# Mutating a minibinder against Aeromonas lysozyme

The target is a lysozyme from Aeromonas, or possibly one domain of it, and the binder is a 65-residue miniprotein.

Target sequence: MSLTENIKSGEGTKEYQRHIGTFDNGMFLRYKDSLGYWTIGYGHLIKPNESYTRITEDKAEEFLMMDIEQAKRGAIAIHGPMFHKVSPRIQNLLIEMVFQLGEDTARTFRRFNAALAEGDYDQAARELVSSRWYKQTPNRVKGHIDTLINQR

Starting binder sequence: MKTYEELEKMSDEELEEYFKKNPGLNKDYYQKILDEAVDNPDALFRFLKILISVLKEKGIDVEFN

The predicted pose of the binder on its target:
């Protein structure tokens, strides 16, 4: 699956949101995420200076693309030149991590980040297995563990 | 079907053979075992690594949802 498809699956597809009532009549409606933050579309955190209560599908896609680019910049800030040396699958994992957790939180995964810097993908996977991130969203993190275990 | 406790005592080779040979194994069973291992990271990593390898060898799509 593409990066965009993985994020939509993790943040809630349009079909899932229609089922739970956060997508209705062609519009995404704002909702509170698991931490109580106002969110809209595909995991877009509503900023303090924004007043969105509902957005179109096109706007949700626009926010998704902008938020992915921001997450990529955050991943580059955390990992430096190593980000450009790893495979596209690992790059996407790092972007998704920043997208879901935010740059500040992703930076605190010190042992995971160090294992990646050394190219020790098995140790990186072990660090995710023992993480609070795994306990909170195990199915998403299992996908990342699969990616790390199967790097060649 | 073996329990989490029985699986935890098996070697990697025994686990691999068990997962390969047990046609009754399914996604619900895998998820249950992985959920039971959540507080034992070493066991969880062992189970995930072997299960992922076996399912891919059999051509089964590995989705954890």
């Amino acid at each position: 699956m593409s990066l965009t498809e993985n994020i939509k699956s993790g943040e809630g597809t349009k079909e899932y949101q229609r089922h739970i009532g956060t997508f209705d009549n062609g519009m995404f409606l704002r909702y509170k995420d698991s931490l109580g933050y106002w969110t809209i579309g595909y995991g877009h955190l509503i900023k303090p200076n924004e007043s969105y209560t509902r957005i179109t599908e096109d706007k949700a896609e626009e926010f998704l693309m902008m938020d992915i680019e921001q997450a990529k910049r955050g991943a580059i800030a955390i990992h430096g030149p190593m980000f450009h040396k790893v495979s596209p699958r690992i790059q996407n994992l790092l972007i998704e991590m920043v997208f879901q957790l935010g740059e500040d939180t992703a930076r605190t995964f010190r042992r995971f980040n160090a294992a990646l810097a050394e190219g020790d993908y098995d140790q990186a996977a072990r660090e995710l297995v023992s993480s609070r991130w795994y306990k909170q969203t195990p199915n998403r993190v299992k996908g990342h563990i699969d990616t790390l275990i199967n790097q060649r | 079907m073996k329990t989490y406790e029985e699986l935890e005592k098996m070697s990697d080779e025994e686990l691999e053979e068990y997962f390969k040979k047990n046609p009754g194994l399914n996604k619900d069973y895998y998820q249950k075992i992985l959920d039971e291992a959540v507080d034992n990271p070493d066991a969880l990593f062992r189970f995930l690594k072997i299960l992922i390898s076996v399912l891919k060898e059999k051509g089964i799509d590995v989705e954890f949802n």

The site is a largely helical surface near the target's C-terminus. It combines nonpolar and aromatic residues (A125, V129, Y134, I145, I149) with acidic ones (D122, D146) and basic ones (R126, K135, K142). The binder faces it with helices 3 and 4 and its C-terminal loop.

All structures and binding outcomes here come from computational prediction of the interface, and none from measurement. Each round mutates the incumbent, meaning the best design so far, and is compared with it. Mutations always refer to the binder.

## Round 1: L34F

L34, in helix 3 of the starting design, only grazes the target's K142. With phenylalanine in its place, the design is predicted to bind better and becomes the incumbent.

F34 rests against K142. A lysine has a long hydrocarbon stem beneath its charge, and the larger, flat ring probably covers that stem more fully than leucine does.

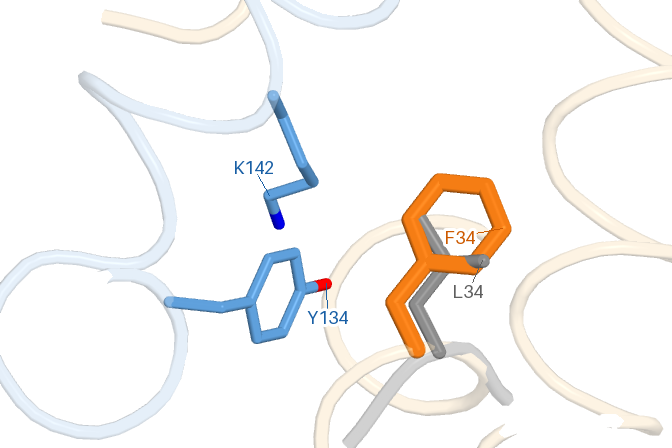
Close-up of L34F with target residues Y134 and K142, showing the old side chain in gray, the new one in orange and the target's residues in blue. These views use one predicted model apiece and draw its polar contacts as dashes; a bond that most other predictions lack is treated as absent in the text.

## Round 2: Q31D

Q31, also in helix 3, hydrogen-bonds to the target's N139 and K142. The aspartate variant ranks higher, and Q31D is carried forward.

D31 gives up the bond to N139 but forms a salt bridge with K142, while the binder's K56 gains a hydrogen bond to the target's N150. A negative charge is likely a better partner for the lysine's tip than a neutral amide is.

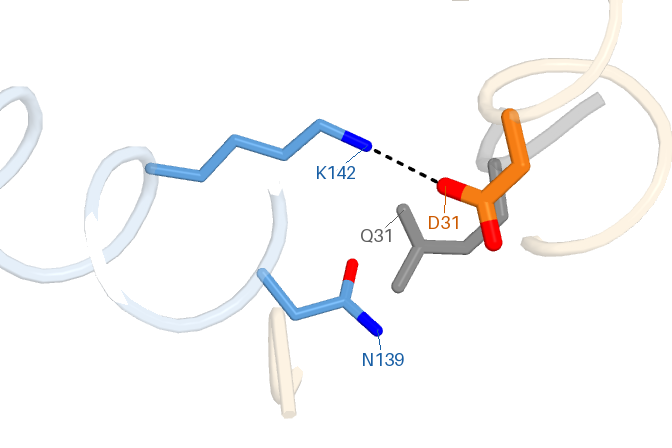
Q31D is shown with target residues N139 and K142.

## Round 3: F45L, K49L and F64M

In helix 4, F45 lies across the target's A125, R126 and V129, while K49 forms a salt bridge with D122 and leans on I149. F64, in the terminal loop, contacts the target's K142 and D146 and hydrogen-bonds to N139 through its backbone. The triple mutant is expected to be a much weaker binder and is discarded.

Its placement on the target is too uncertain to assign contacts. Removing two aromatic rings and a charge pair could plausibly undermine the interface, but the share of each mutation is unknown.

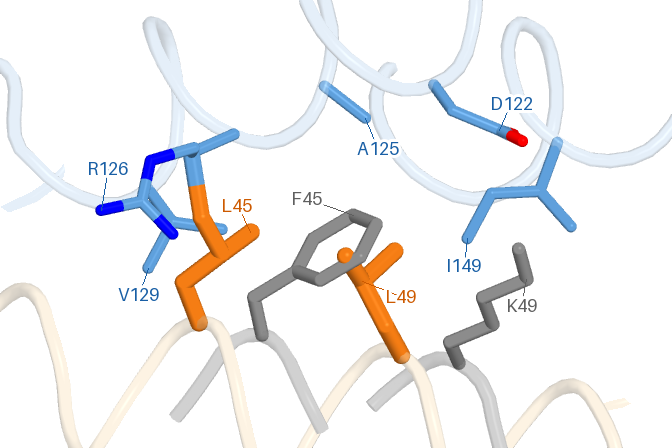
F45L and K49L are shown with target residues D122, A125, R126, V129 and I149.

## Round 4: D42N and I52Q

Both positions belong to helix 4, where D42 brushes the target's R126 and I52 sits against D146 and I149. This pair ranks far lower, leaving the incumbent in place.

No reliable bound arrangement emerges. D42N removes a negative charge beside an arginine, and I52Q puts a polar amide against a partly nonpolar surface. Either could be costly, and this round cannot separate them.

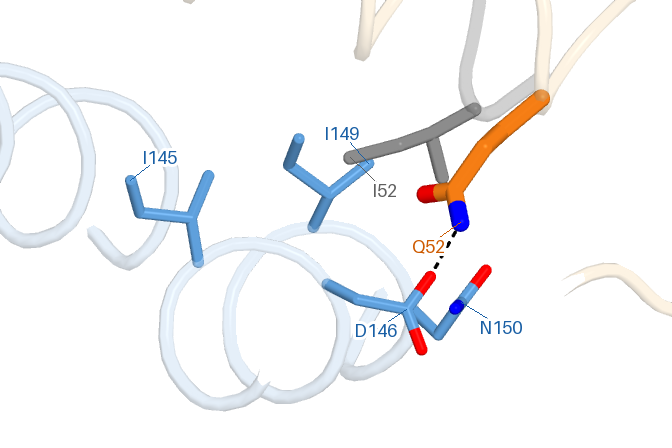
I52Q is shown with target residues I145, D146, I149 and N150.

## Round 5: V38A, F45Y and N65Q

V38, in helix 3, contacts the target's Y134 and K135. F45 covers A125, R126 and V129, and the binder's last residue, N65, lies against N139. Mutated together, they give a design that is predicted to bind worse and is not kept.

A38 has no lasting contact with the target. Y45 keeps the phenylalanine's partners, and Q65 hydrogen-bonds to the target's S9 and contacts R140. Lost packing at position 38 is a plausible cause, although the added hydroxyl at 45 or the shifted terminus may also matter.

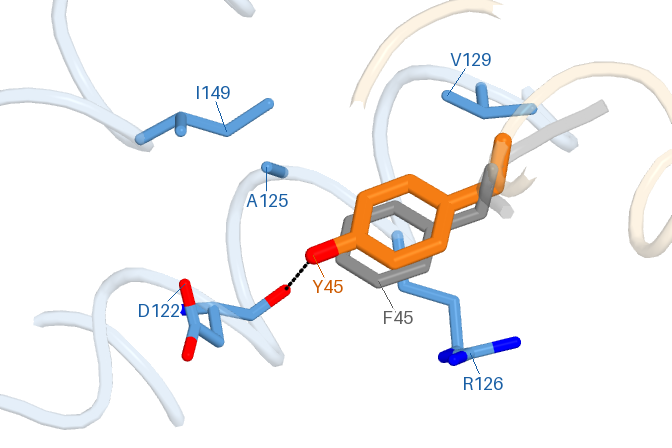
F45Y is shown with target residues D122, A125, R126, V129 and I149.

## Round 6: K56S and E63D

K56, in helix 4, lies against the target's N150 and hydrogen-bonds to it. E63, in the terminal loop, makes no persistent contact. The double mutant is expected to be a stronger binder and takes over as the incumbent.

S56 retains the bond to N150, D63 stays off the target, and the binder's L48 gains contact with the target's I145. Serine may supply the same bond with less flexible side chain to immobilize, but the gain belongs to the pair.

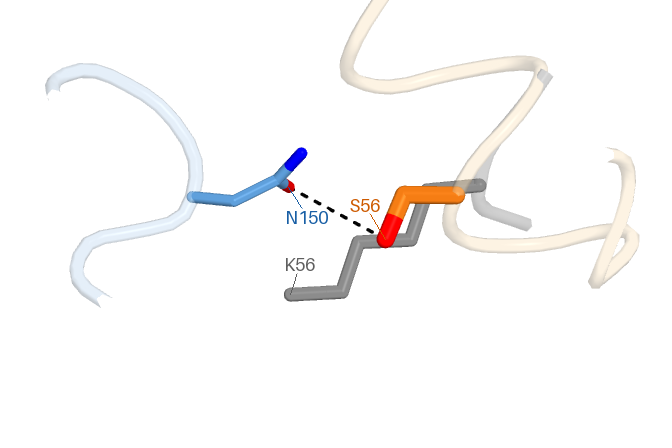
K56S is shown with target residue N150.

## Round 7: D31N, F34N and F64Y

All three residues meet the target's K142, D31 through a salt bridge and the phenylalanines through packing. F64 also contacts D146 and makes a backbone hydrogen bond to N139. The variant ranks far lower and is dropped.

N31 only hydrogen-bonds to K142, and N34 leaves that lysine to contact and hydrogen-bond with Y134. Y64 keeps the old contacts, adds packing with N139 and G143, and hydrogen-bonds to D146. The binder's L48 loses I145. The new polar bonds probably cannot replace the charge and ring around K142, a reading consistent with rounds 1 and 2.

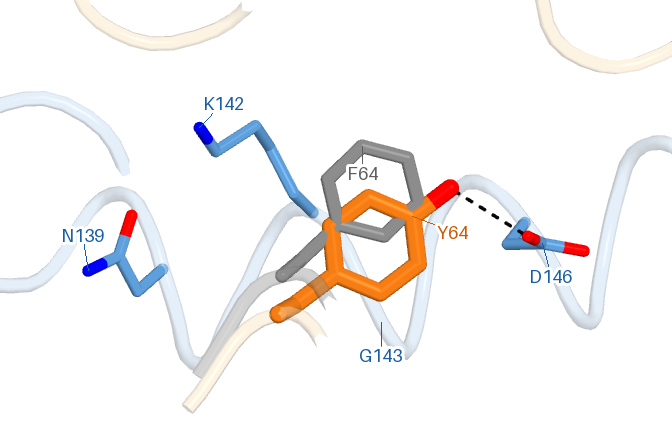
F64Y is shown with target residues N139, K142, G143 and D146.

## Round 8: S53T, L55Y and V62I

S53 and L55 lie in helix 4 and V62 in the terminal loop, and none touches the target consistently. Predicted binding is better with the three mutations, so all pass into the incumbent.

T53 now grazes the target's I149 and I62 grazes D146, while Y55 remains out of contact. Slightly larger side chains may fill out the rim of the interface, but such light contacts explain little.

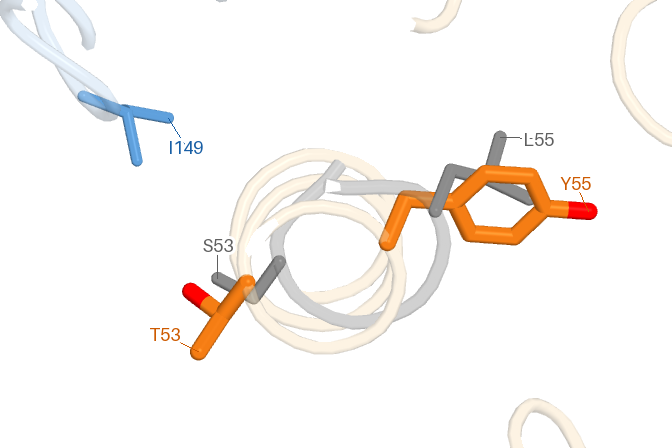
S53T and L55Y are shown with target residue I149.

## Round 9: E8K

E8 sits in helix 1, with no regular partner on the target. Reversing its charge leaves the ranking about the same, and the incumbent stands.

K8 finds no partner either, which suggests that charge at this position matters little to the interface.

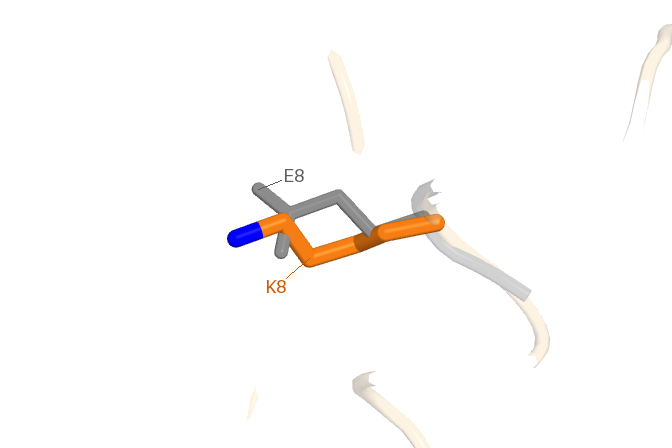
E8K is shown, with no target residue near enough to be drawn.

## Round 10: E16V

E16, in helix 2, has no sustained contact with the target. The valine variant is predicted to bind about as well as the incumbent and is not adopted.

V16 is likewise clear of the target, so the added nonpolar surface presumably has nothing there to cover.

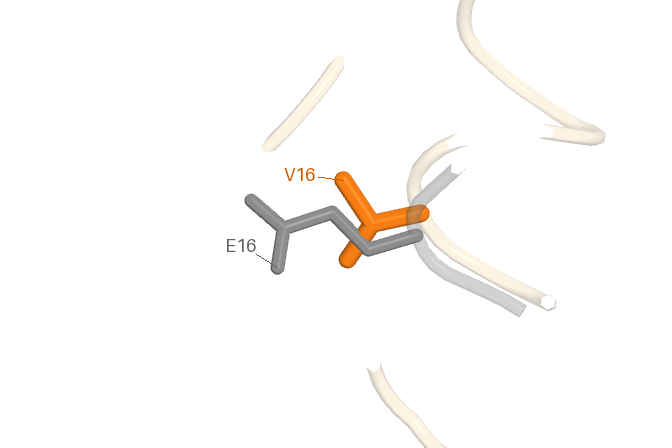
E16V is shown, with no target residue within drawing range.

## Round 11: D39K

D39, in the loop between helices 3 and 4, forms a salt bridge with the target's K135. Lysine here is expected to make a weaker binder, and the incumbent keeps D39.

K39 makes no stable contact. The mutation removes an attraction and brings like charges close together, which likely accounts for the decline.

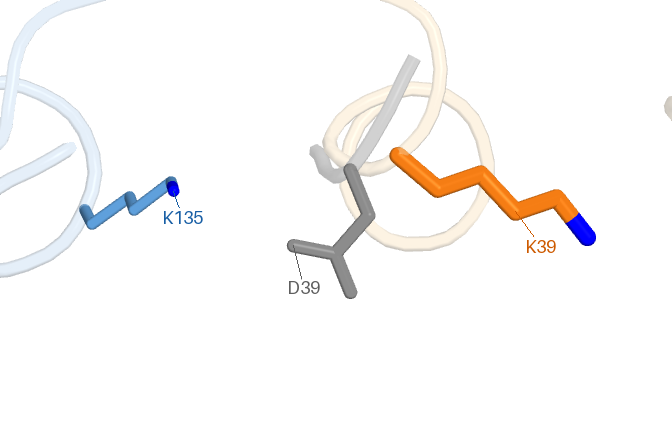
D39K is shown with target residue K135.

## Round 12: E16V, D28S and I50T

These residues lie in helices 2, 3 and 4, respectively, and none engages the target steadily. The combination ranks higher and becomes the incumbent.

The new side chains also stay off the target, so contacts do not explain the gain. E16V alone made little difference in round 10, which points to the other two mutations or to a joint effect, perhaps on the binder's own fold or charge.

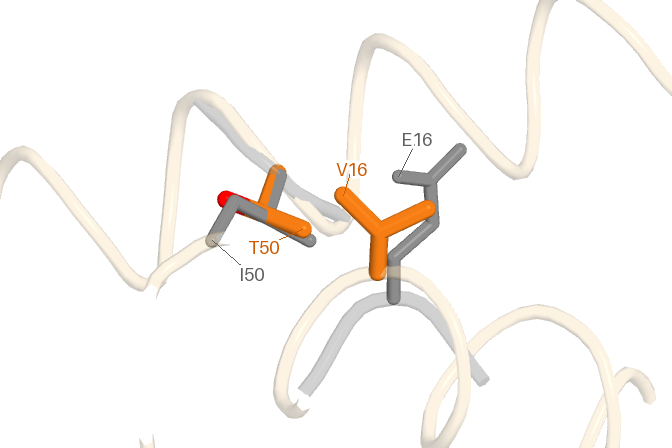
E16V and I50T are shown, with no target residue close enough to appear.

## Round 13: I52R

I52 now nestles against the target's I145, D146 and I149. With arginine there, the design is predicted to bind worse and is set aside.

R52 forms a salt bridge with D146 and contacts I149 and N150, but no longer reaches I145. Elsewhere, the binder's S56 loses its bond to N150, while F64 gains a backbone bond to N139 and contact with G143. The new charge pair apparently fails to compensate for the lost nonpolar fit and the disturbance at N150.

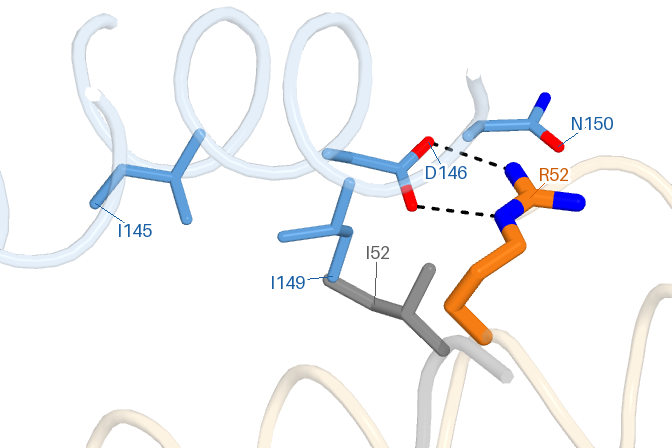
I52R is shown with target residues I145, D146, I149 and N150.

## Round 14: L44S and F45I

In helix 4, L44 rests on the target's V129 and Y134, and F45 spans D122, A125, R126 and V129. A much weaker binder is expected from this pair, and neither mutation is retained.

The prediction yields no dependable binding geometry. Both substitutions shrink side chains that cover V129, and serine is also polar, so together they may strip too much from this patch.

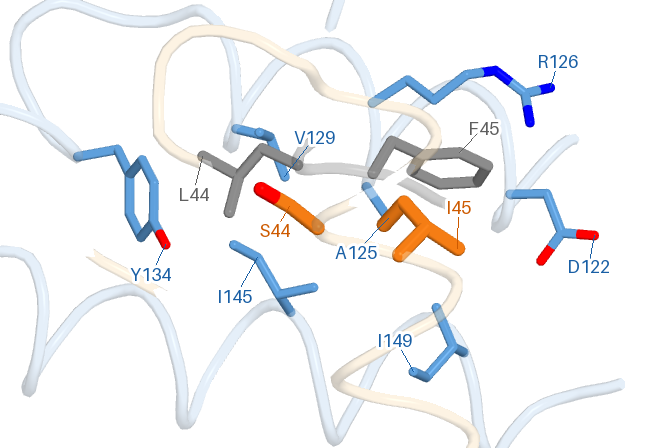
L44S and F45I are shown with target residues D122, A125, R126, V129, Y134, I145 and I149.

## Round 15: F45V, L48M and N65H

F45 covers the target's D122, A125, R126 and V129. One helical turn along, L48 contacts K142 and I145, while the terminal N65 lightly meets M1 and N139. This design ranks far lower, and the incumbent is unchanged.

V45 reaches only A125 and R126. M48 extends its contacts to D146 and I149, and H65 also skims N6 and R140. The binder's P41 moves from S130 to R126 and V129, I52 gains N150, and both V38 and D39 lose K135. These shifts suggest that the binder reseats itself, possibly around the space left by the ring, although no mutation is isolated.

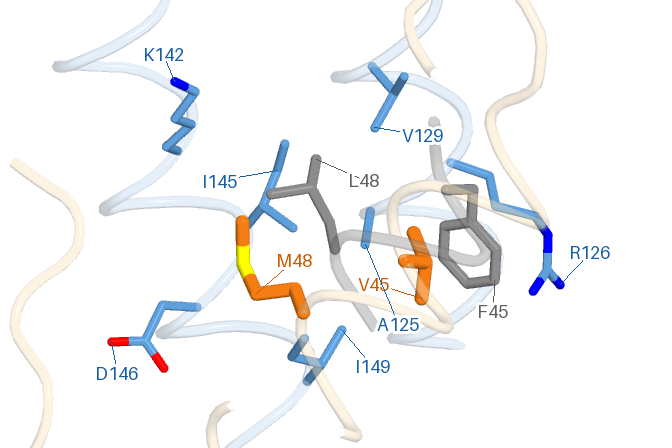
F45V and L48M are shown with target residues A125, R126, V129, K142, I145, D146 and I149.

## Round 16: I52Q

Glutamine replaces I52, which contacts the target's I145, D146 and I149, this time as a single mutation. The variant is predicted to bind far worse and is not carried forward.

Q52 keeps D146 and I149, loses I145, and contacts and hydrogen-bonds to N150, while the binder's S56 loses its own bond to that residue. Arginine caused the same two losses, so a compact nonpolar side chain seems to suit this position better than a long polar one. I52Q could therefore account for round 4 without any contribution from D42N.

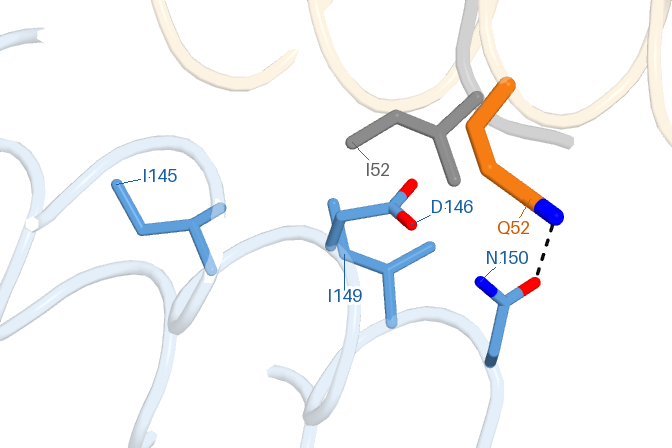
I52Q is shown with target residues I145, D146, I149 and N150.

## The final design

The overall best is the design from round 12, carrying E16V, D28S, Q31D, L34F, I50T, S53T, L55Y, K56S, V62I and E63D. It ranks far higher than the start, and its interface is predicted with confidence.

Final binder sequence: MKTYEELEKMSDEELVEYFKKNPGLNKSYYDKIFDEAVDNPDALFRFLKTLITVYSEKGIDIDFN

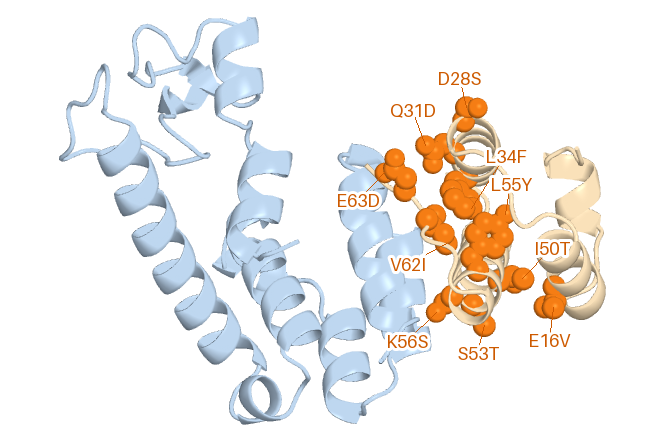
The whole final complex, with the target in pale blue, the binder in pale orange and side chains that differ from the start as orange spheres.

## What this target wants from a binder

The predictions favor a nonpolar face on helix 4, with the binder's L44 and F45 over the target's V129, and L48 and I52 over I145. Isoleucine at 52 has the most direct support, since arginine and glutamine both rank lower despite making new polar bonds. Every design lacking F45 also ranks lower, though always with other mutations present.

Around that core, the predictions favor complementary charges and cover for the target's lysines. K142 is best served by aspartate at binder position 31 and phenylalanine at 34, and K135 by aspartate at 39. The final model also has F64 against K142, V38 against Y134 and K135, salt bridges from D42 to R126 and from K49 to D122, and a hydrogen bond from S56 to N150, none tested alone.

The changes predicted to be worth avoiding are long polar side chains at 52, a positive charge facing K135, and combinations that shrink the core residues or remove the charge and ring beside K142.